The binder covers a mostly helical surface near the N-terminus of its target, a SprT-like domain-containing protein from Cyanophyceae. Aromatic and aliphatic side chains lie there among charged ones. Every structure and every effect on binding described here is computed, not measured.

Target sequence: MADPFVRGSDYLNRVRQLALDPSDIELPEDINDRIRICTWIGEHGDAVNAELQSCLDACHQCFGGDRRRPMRILAAPLAERLGVDALCNIHLDPVVIFVDVGRIDPADWLSVVVHEYAHAHLKSPGHGRSFLEVVTHLCLGLGLPPPTVEGTGDAPDDEKLLRHWPHCQSTRDPQRWWRGSP

Starting design, a 64-residue minibinder: MSPLFPFSPEEERFFEEFDRELQEFKKNFDPEDEEDWEELVERLLKIFEKYGKPHLADFLKKFR

Each trial mutates the binder and compares it with the reference, the best design so far. The first reference is the starting design, which has no reliably predicted position on the target.

## Trial 1

If I introduce F15R and F18Y, does predicted binding go down? Yes, it drops. Both mutations make the binder's first helix more polar, but neither design docks convincingly, so contacts cannot explain the decline.

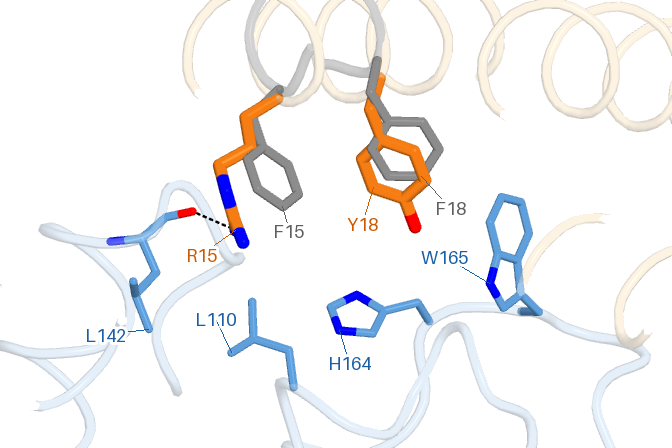
F15R and F18Y in overlaid designs near target L110, L142, H164 and W165, with old side chains gray, new ones orange and target residues blue. Dashes in these pictures mark polar contacts in a single prediction; the text follows the consensus of the predictions, so the two can differ.

## Trial 2

Is predicted binding gained or reduced with L4Y and F15Y? Reduced. Tyrosines enter the binder's N-terminal loop and first helix, yet its placement stays too uncertain to suggest a cause.

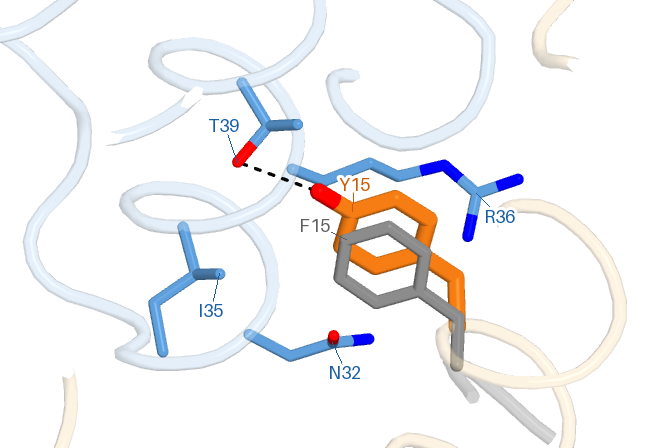
F15Y beside target N32, I35, R36 and T39.

## Trial 3

Would you expect S2E and L56I to improve, impair or maintain binding? They likely impair it. The loop gains a negative charge and the third helix a beta-branched residue, with no dependable contacts to interpret.

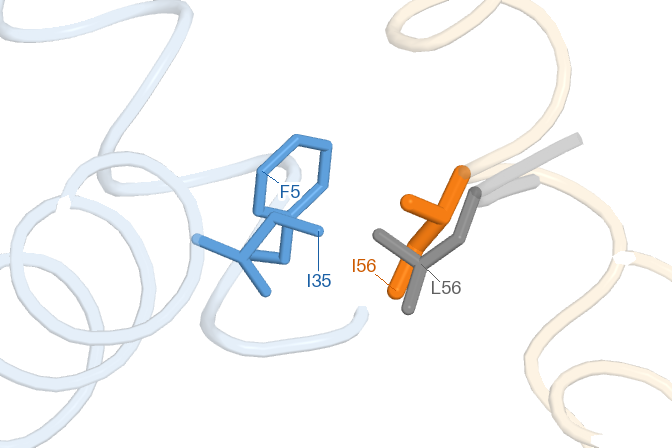
L56I beside target F5 and I35.

## Trial 4

Would the F5L, L56F variant be preferred over the reference? No, the reference is predicted to bind better. Exchanging an aromatic and an aliphatic side chain between the loop and third helix leaves the docking unresolved.

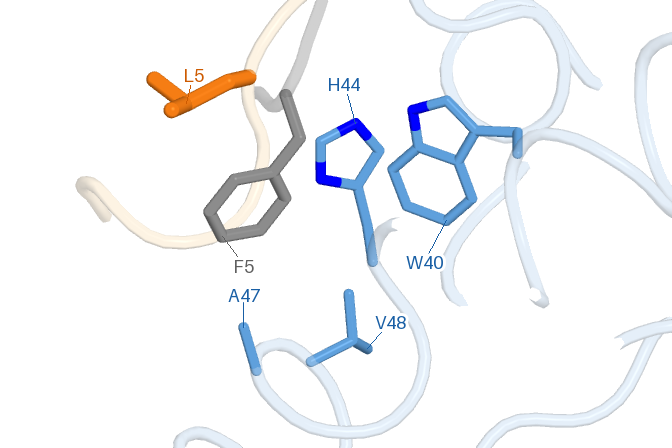
F5L beside target W40, H44, A47 and V48.

## Trial 5

Tighter or looser binding after F15L and D19L? Looser, by prediction. The first helix trades a ring and a charge for leucines, again without a trustworthy pose to show why that hurts.

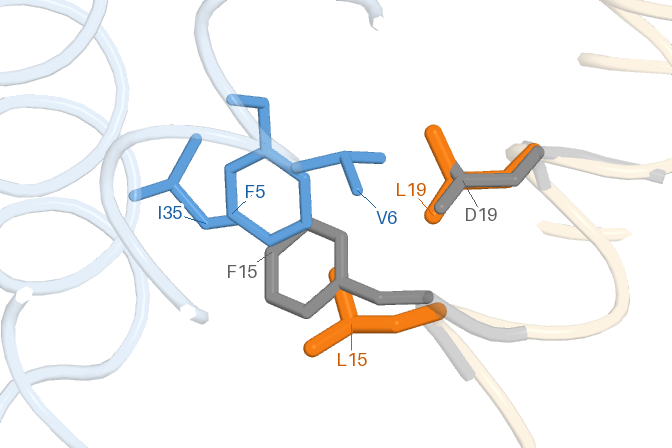
F15L and D19L in overlaid designs near target F5, V6 and I35.

## Trial 6

Can F5R and L56A be regarded as beneficial? No, they are predicted to be detrimental. Both remove hydrophobic surface, though no contacts can be assigned. The starting design remains the reference.

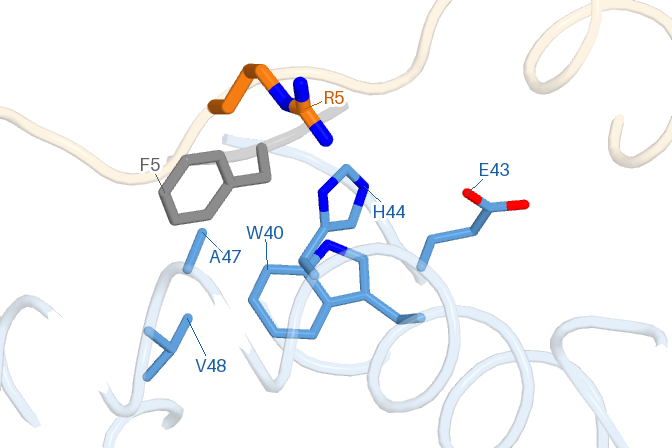
F5R beside target W40, E43, H44, A47 and V48.

## Trial 7

So if I introduce F5Y and K61E, does predicted binding go down? No, it rises sharply, and the binder now takes a well-defined position. Its loop residue Y5 lies against target W40, H44 and V48, makes a backbone hydrogen bond to W40, and hydrogen-bonds to target E51.

Tyrosine suits such a site, offering a ring for the nonpolar surfaces and a hydroxyl for the carboxylate. Binder E61, in the third helix, has no lasting target contact. That makes Y5 the likelier cause, although the two are not tested apart. Both carry forward.

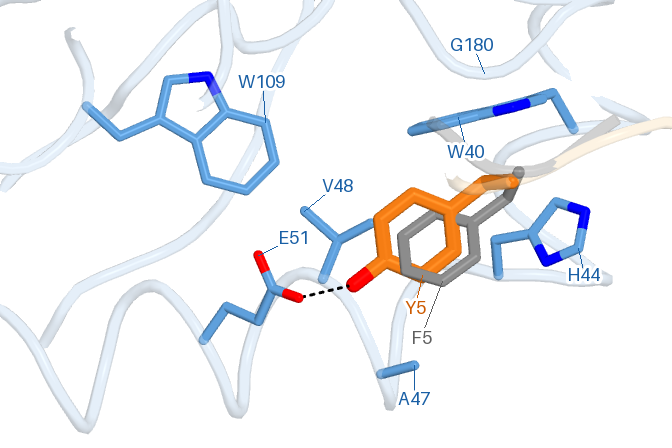
F5Y among target W40, H44, A47, V48, E51 and W109.

## Trial 8

Is predicted binding gained or reduced with L4R and K53E? Greatly reduced, and the defined pose disappears. In the reference, binder L4 rests against target P106, and binder K53, in the loop before the third helix, forms a salt bridge with target D3. Reversing that charge could turn attraction into repulsion, but this trial alone cannot separate the mutations.

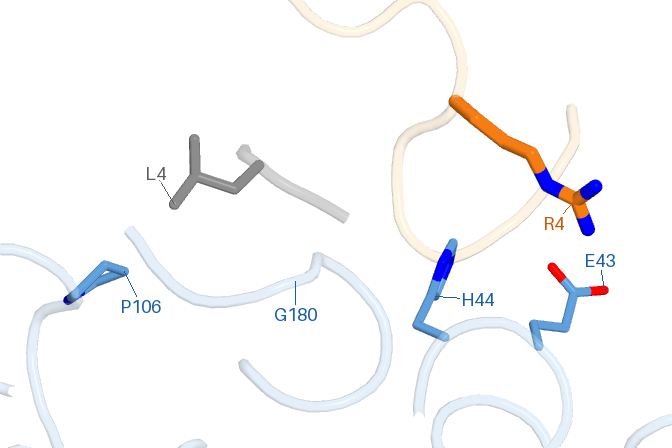
L4R in overlaid designs near target E43, H44, P106 and G180.

## Trial 9

Would you expect L4R and H55M to improve, impair or maintain binding? They likely improve it. Binder R4 keeps the contact with target P106 and adds a salt bridge to target E51, while binder Y5 now also reaches target W109.

In the third helix, H55 hydrogen-bonds to target D3 and touches D3, F5 and V6; methionine keeps only the packing with D3 and V6. The new charge pair plausibly accounts for the gain, though neither mutation is isolated. Since arginine is tolerated here, K53E becomes the stronger suspect in trial 8. L4R and H55M join the reference.

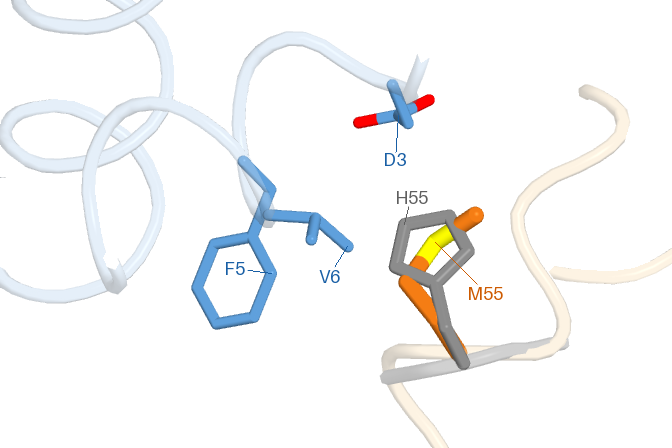
H55M beside target D3, F5 and V6.

## Trial 10

Would the Y5L, F18Y variant be preferred? No, the reference is predicted to bind far better. Leucine keeps a backbone hydrogen bond to target W40 and touches H44, but loses tyrosine's hydrogen bond to E51 and its reach to A47, V48 and W109.

Binder Y18 hydrogen-bonds to target N32 but gives up phenylalanine's contacts with I31 and I35. The pose shifts, and binder R4 loses both its partners. Leucine seems too small to anchor the loop, though F18Y may contribute.

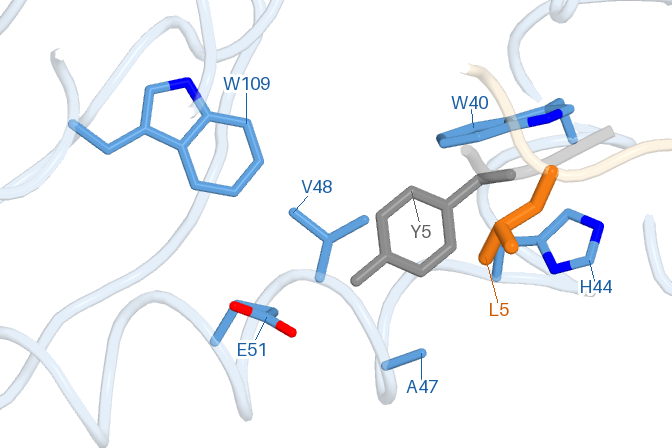
Y5L among target W40, H44, A47, V48, E51 and W109.

## Trial 11

Tighter or looser binding after F15S and L60M? Much looser, by prediction, with no reliable placement left. Binder F15 lies across target I35, R36 and T39, whereas L60, in the third helix, only grazes target I31. Serine cannot replace the ring's broad nonpolar surface, so F15S is the more probable cause.

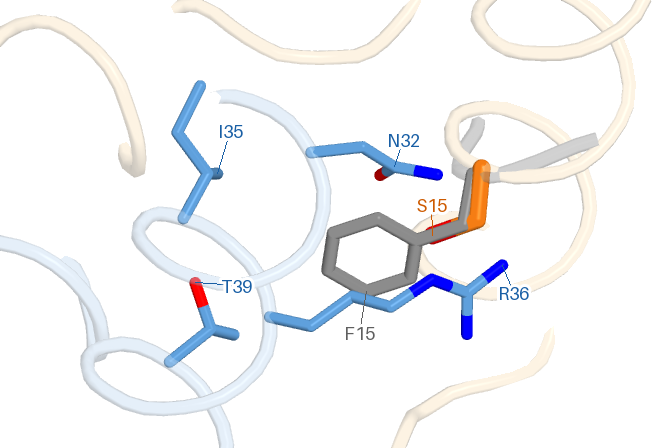
F15S in overlaid designs near target N32, I35, R36 and T39.

## Trial 12

Can Y5L and K53L be regarded as beneficial? No, they are predicted to be severely detrimental, and the docking becomes uncertain. One removes the tyrosine that spans target W40 to E51; the other removes the charge paired with target D3. Either loss could be responsible.

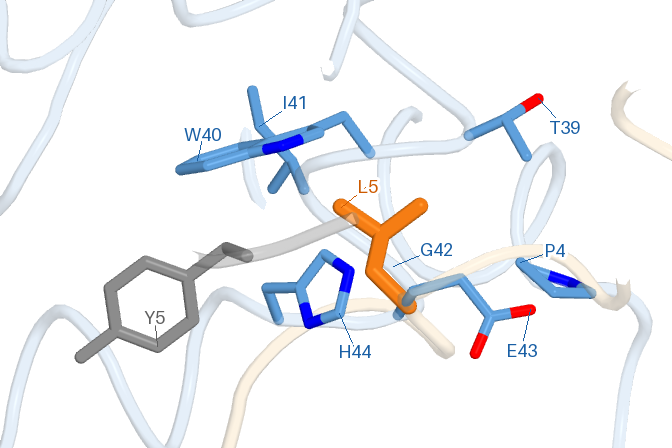
Y5L in overlaid designs near target T39, W40, E43 and H44.

## Trial 13

If I introduce F18L and F63Q, does predicted binding go down? No, it goes up. Binder F18 touches target I31, N32 and I35, while leucine touches only N32. Near the binder's C-terminus, glutamine keeps phenylalanine's contact with target I31 but loses R34.

Binder F7 also leaves target G180, and binder F59 leaves target I31. These shrinking contacts do not explain the gain, but they suggest that the two rings are dispensable. Both mutations enter the reference.

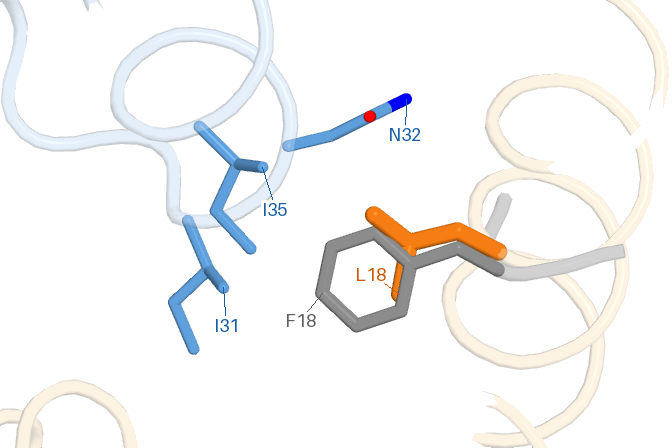
F18L beside target I31, N32 and I35.

## Trial 14

Is predicted binding gained or reduced with Y5F and E11D? Reduced. Phenylalanine retains tyrosine's packing and backbone hydrogen bonds but cannot hydrogen-bond to target E51. In the first helix, binder E11 sits against the like-charged target E43, whereas the shorter aspartate just brushes target T39.

Binder D19 gains a salt bridge with target R36, and binder L18 loses target N32. A decline despite these apparently better charge interactions points to the missing hydroxyl, in keeping with trial 7, though E11D may share the cost.

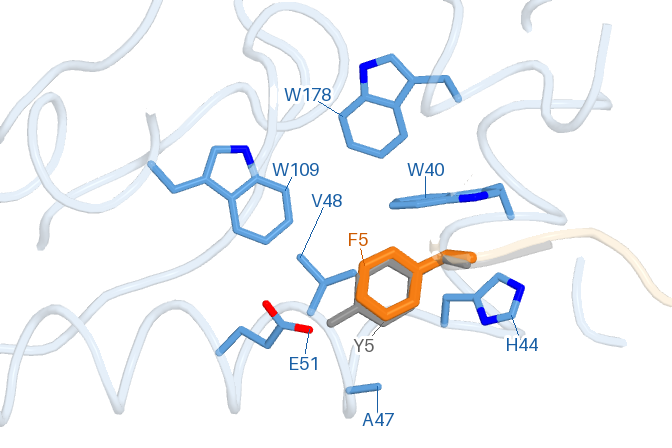
Y5F among target W40, H44, A47, V48, E51 and W109.

## Trial 15

Would you expect F15A and M55E to improve, impair or maintain binding? They likely impair it badly. The binder docks differently, with A15 against target Q61, away from the I35, R36 and T39 patch that F15 covers. Binder E55 keeps no stable contact where methionine meets target D3 and V6. Losing the ring and bringing an acid toward D3 could each disfavor the original pose.

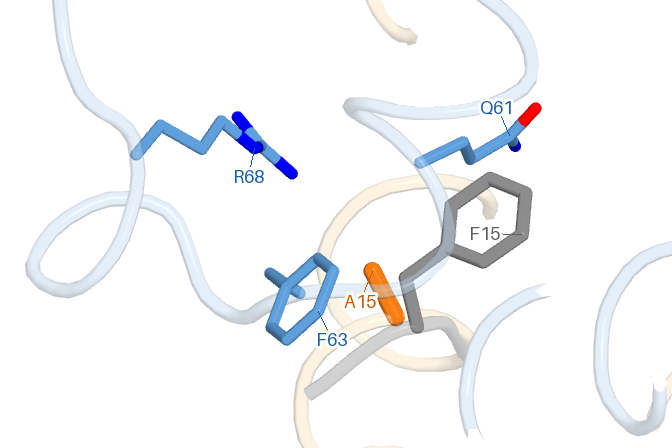
F15A in overlaid designs near target Q61, F63 and R68.

## Trial 16

Would the F14P, K53R variant be preferred? No, the reference is predicted to bind much better, and the variant has no dependable pose. Binder F14 only skims target I35, but proline there may disrupt the first helix, next to F15. Arginine preserves the positive charge that pairs with target D3, making it the less obvious cause, though its shape could matter.

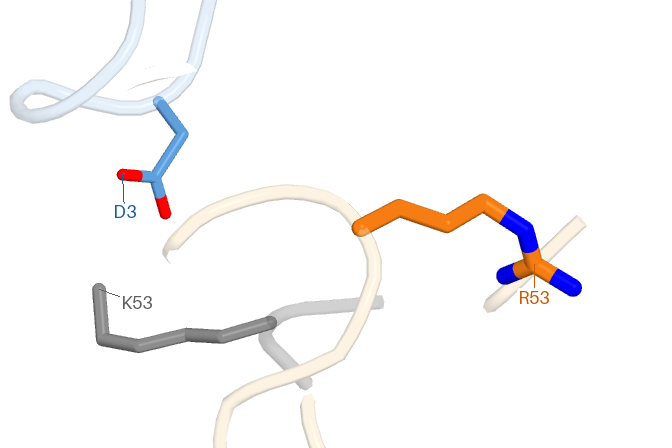
K53R in overlaid designs near target D3.

## Trial 17

Tighter or looser binding after F14W and Q63F? Far looser, by prediction, and the binder can no longer be placed with confidence. Q63F replaces the glutamine touching target I31 with a residue that earlier, well-docked designs carry. Suspicion therefore falls on tryptophan, whose bulk may disturb the binder's own packing; the faint contact of F14 with target I35 explains little.

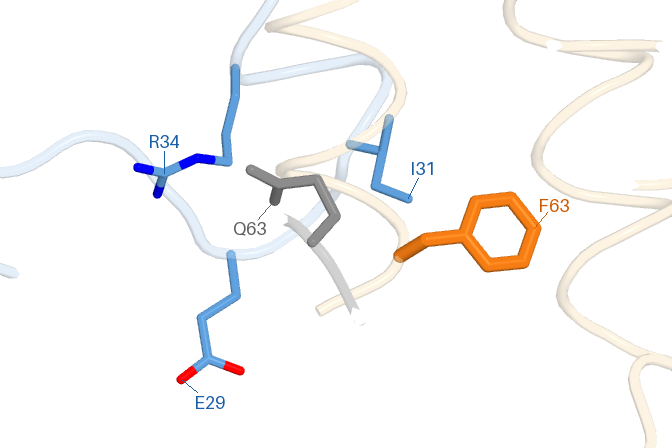
Q63F in overlaid designs near target E29, I31 and R34.

## What this target wants

The best design comes from trial 13 and carries L4R, F5Y, F18L, H55M, K61E and F63Q. It has a confidently modelled interface and is predicted to bind far better than the start.

Its sequence: MSPRYPFSPEEERFFEELDRELQEFKKNFDPEDEEDWEELVERLLKIFEKYGKPMLADFLEKQR

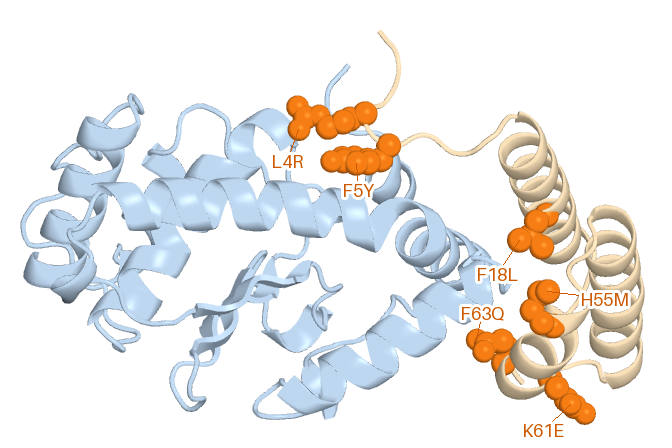
The final complex, with the target pale blue, the binder pale orange and side chains that differ from the start as orange spheres.

The predictions favor tyrosine at binder position 5, its ring against target W40, H44, A47, V48 and W109 and its hydroxyl toward E51. Arginine at 4 pairs with the same glutamate. At the other end of the site, they favor lysine at 53 facing target D3, with methionine at 55 against D3 and V6.

Between these, binder F15 covers target I35, R36 and T39. Binder F48, L56 and F59 add hydrophobic contacts around target I35, the latter two also reaching target F5, although the trials say little about their separate worth. Leucine at 18 and glutamine at 63 suffice near target N32 and I31.

The predictions argue against removing the ring or hydroxyl at binder position 5, shrinking 15, placing acids at 53 or 55, or putting proline or tryptophan at 14. Because every trial pairs two mutations, each of these preferences is an inference.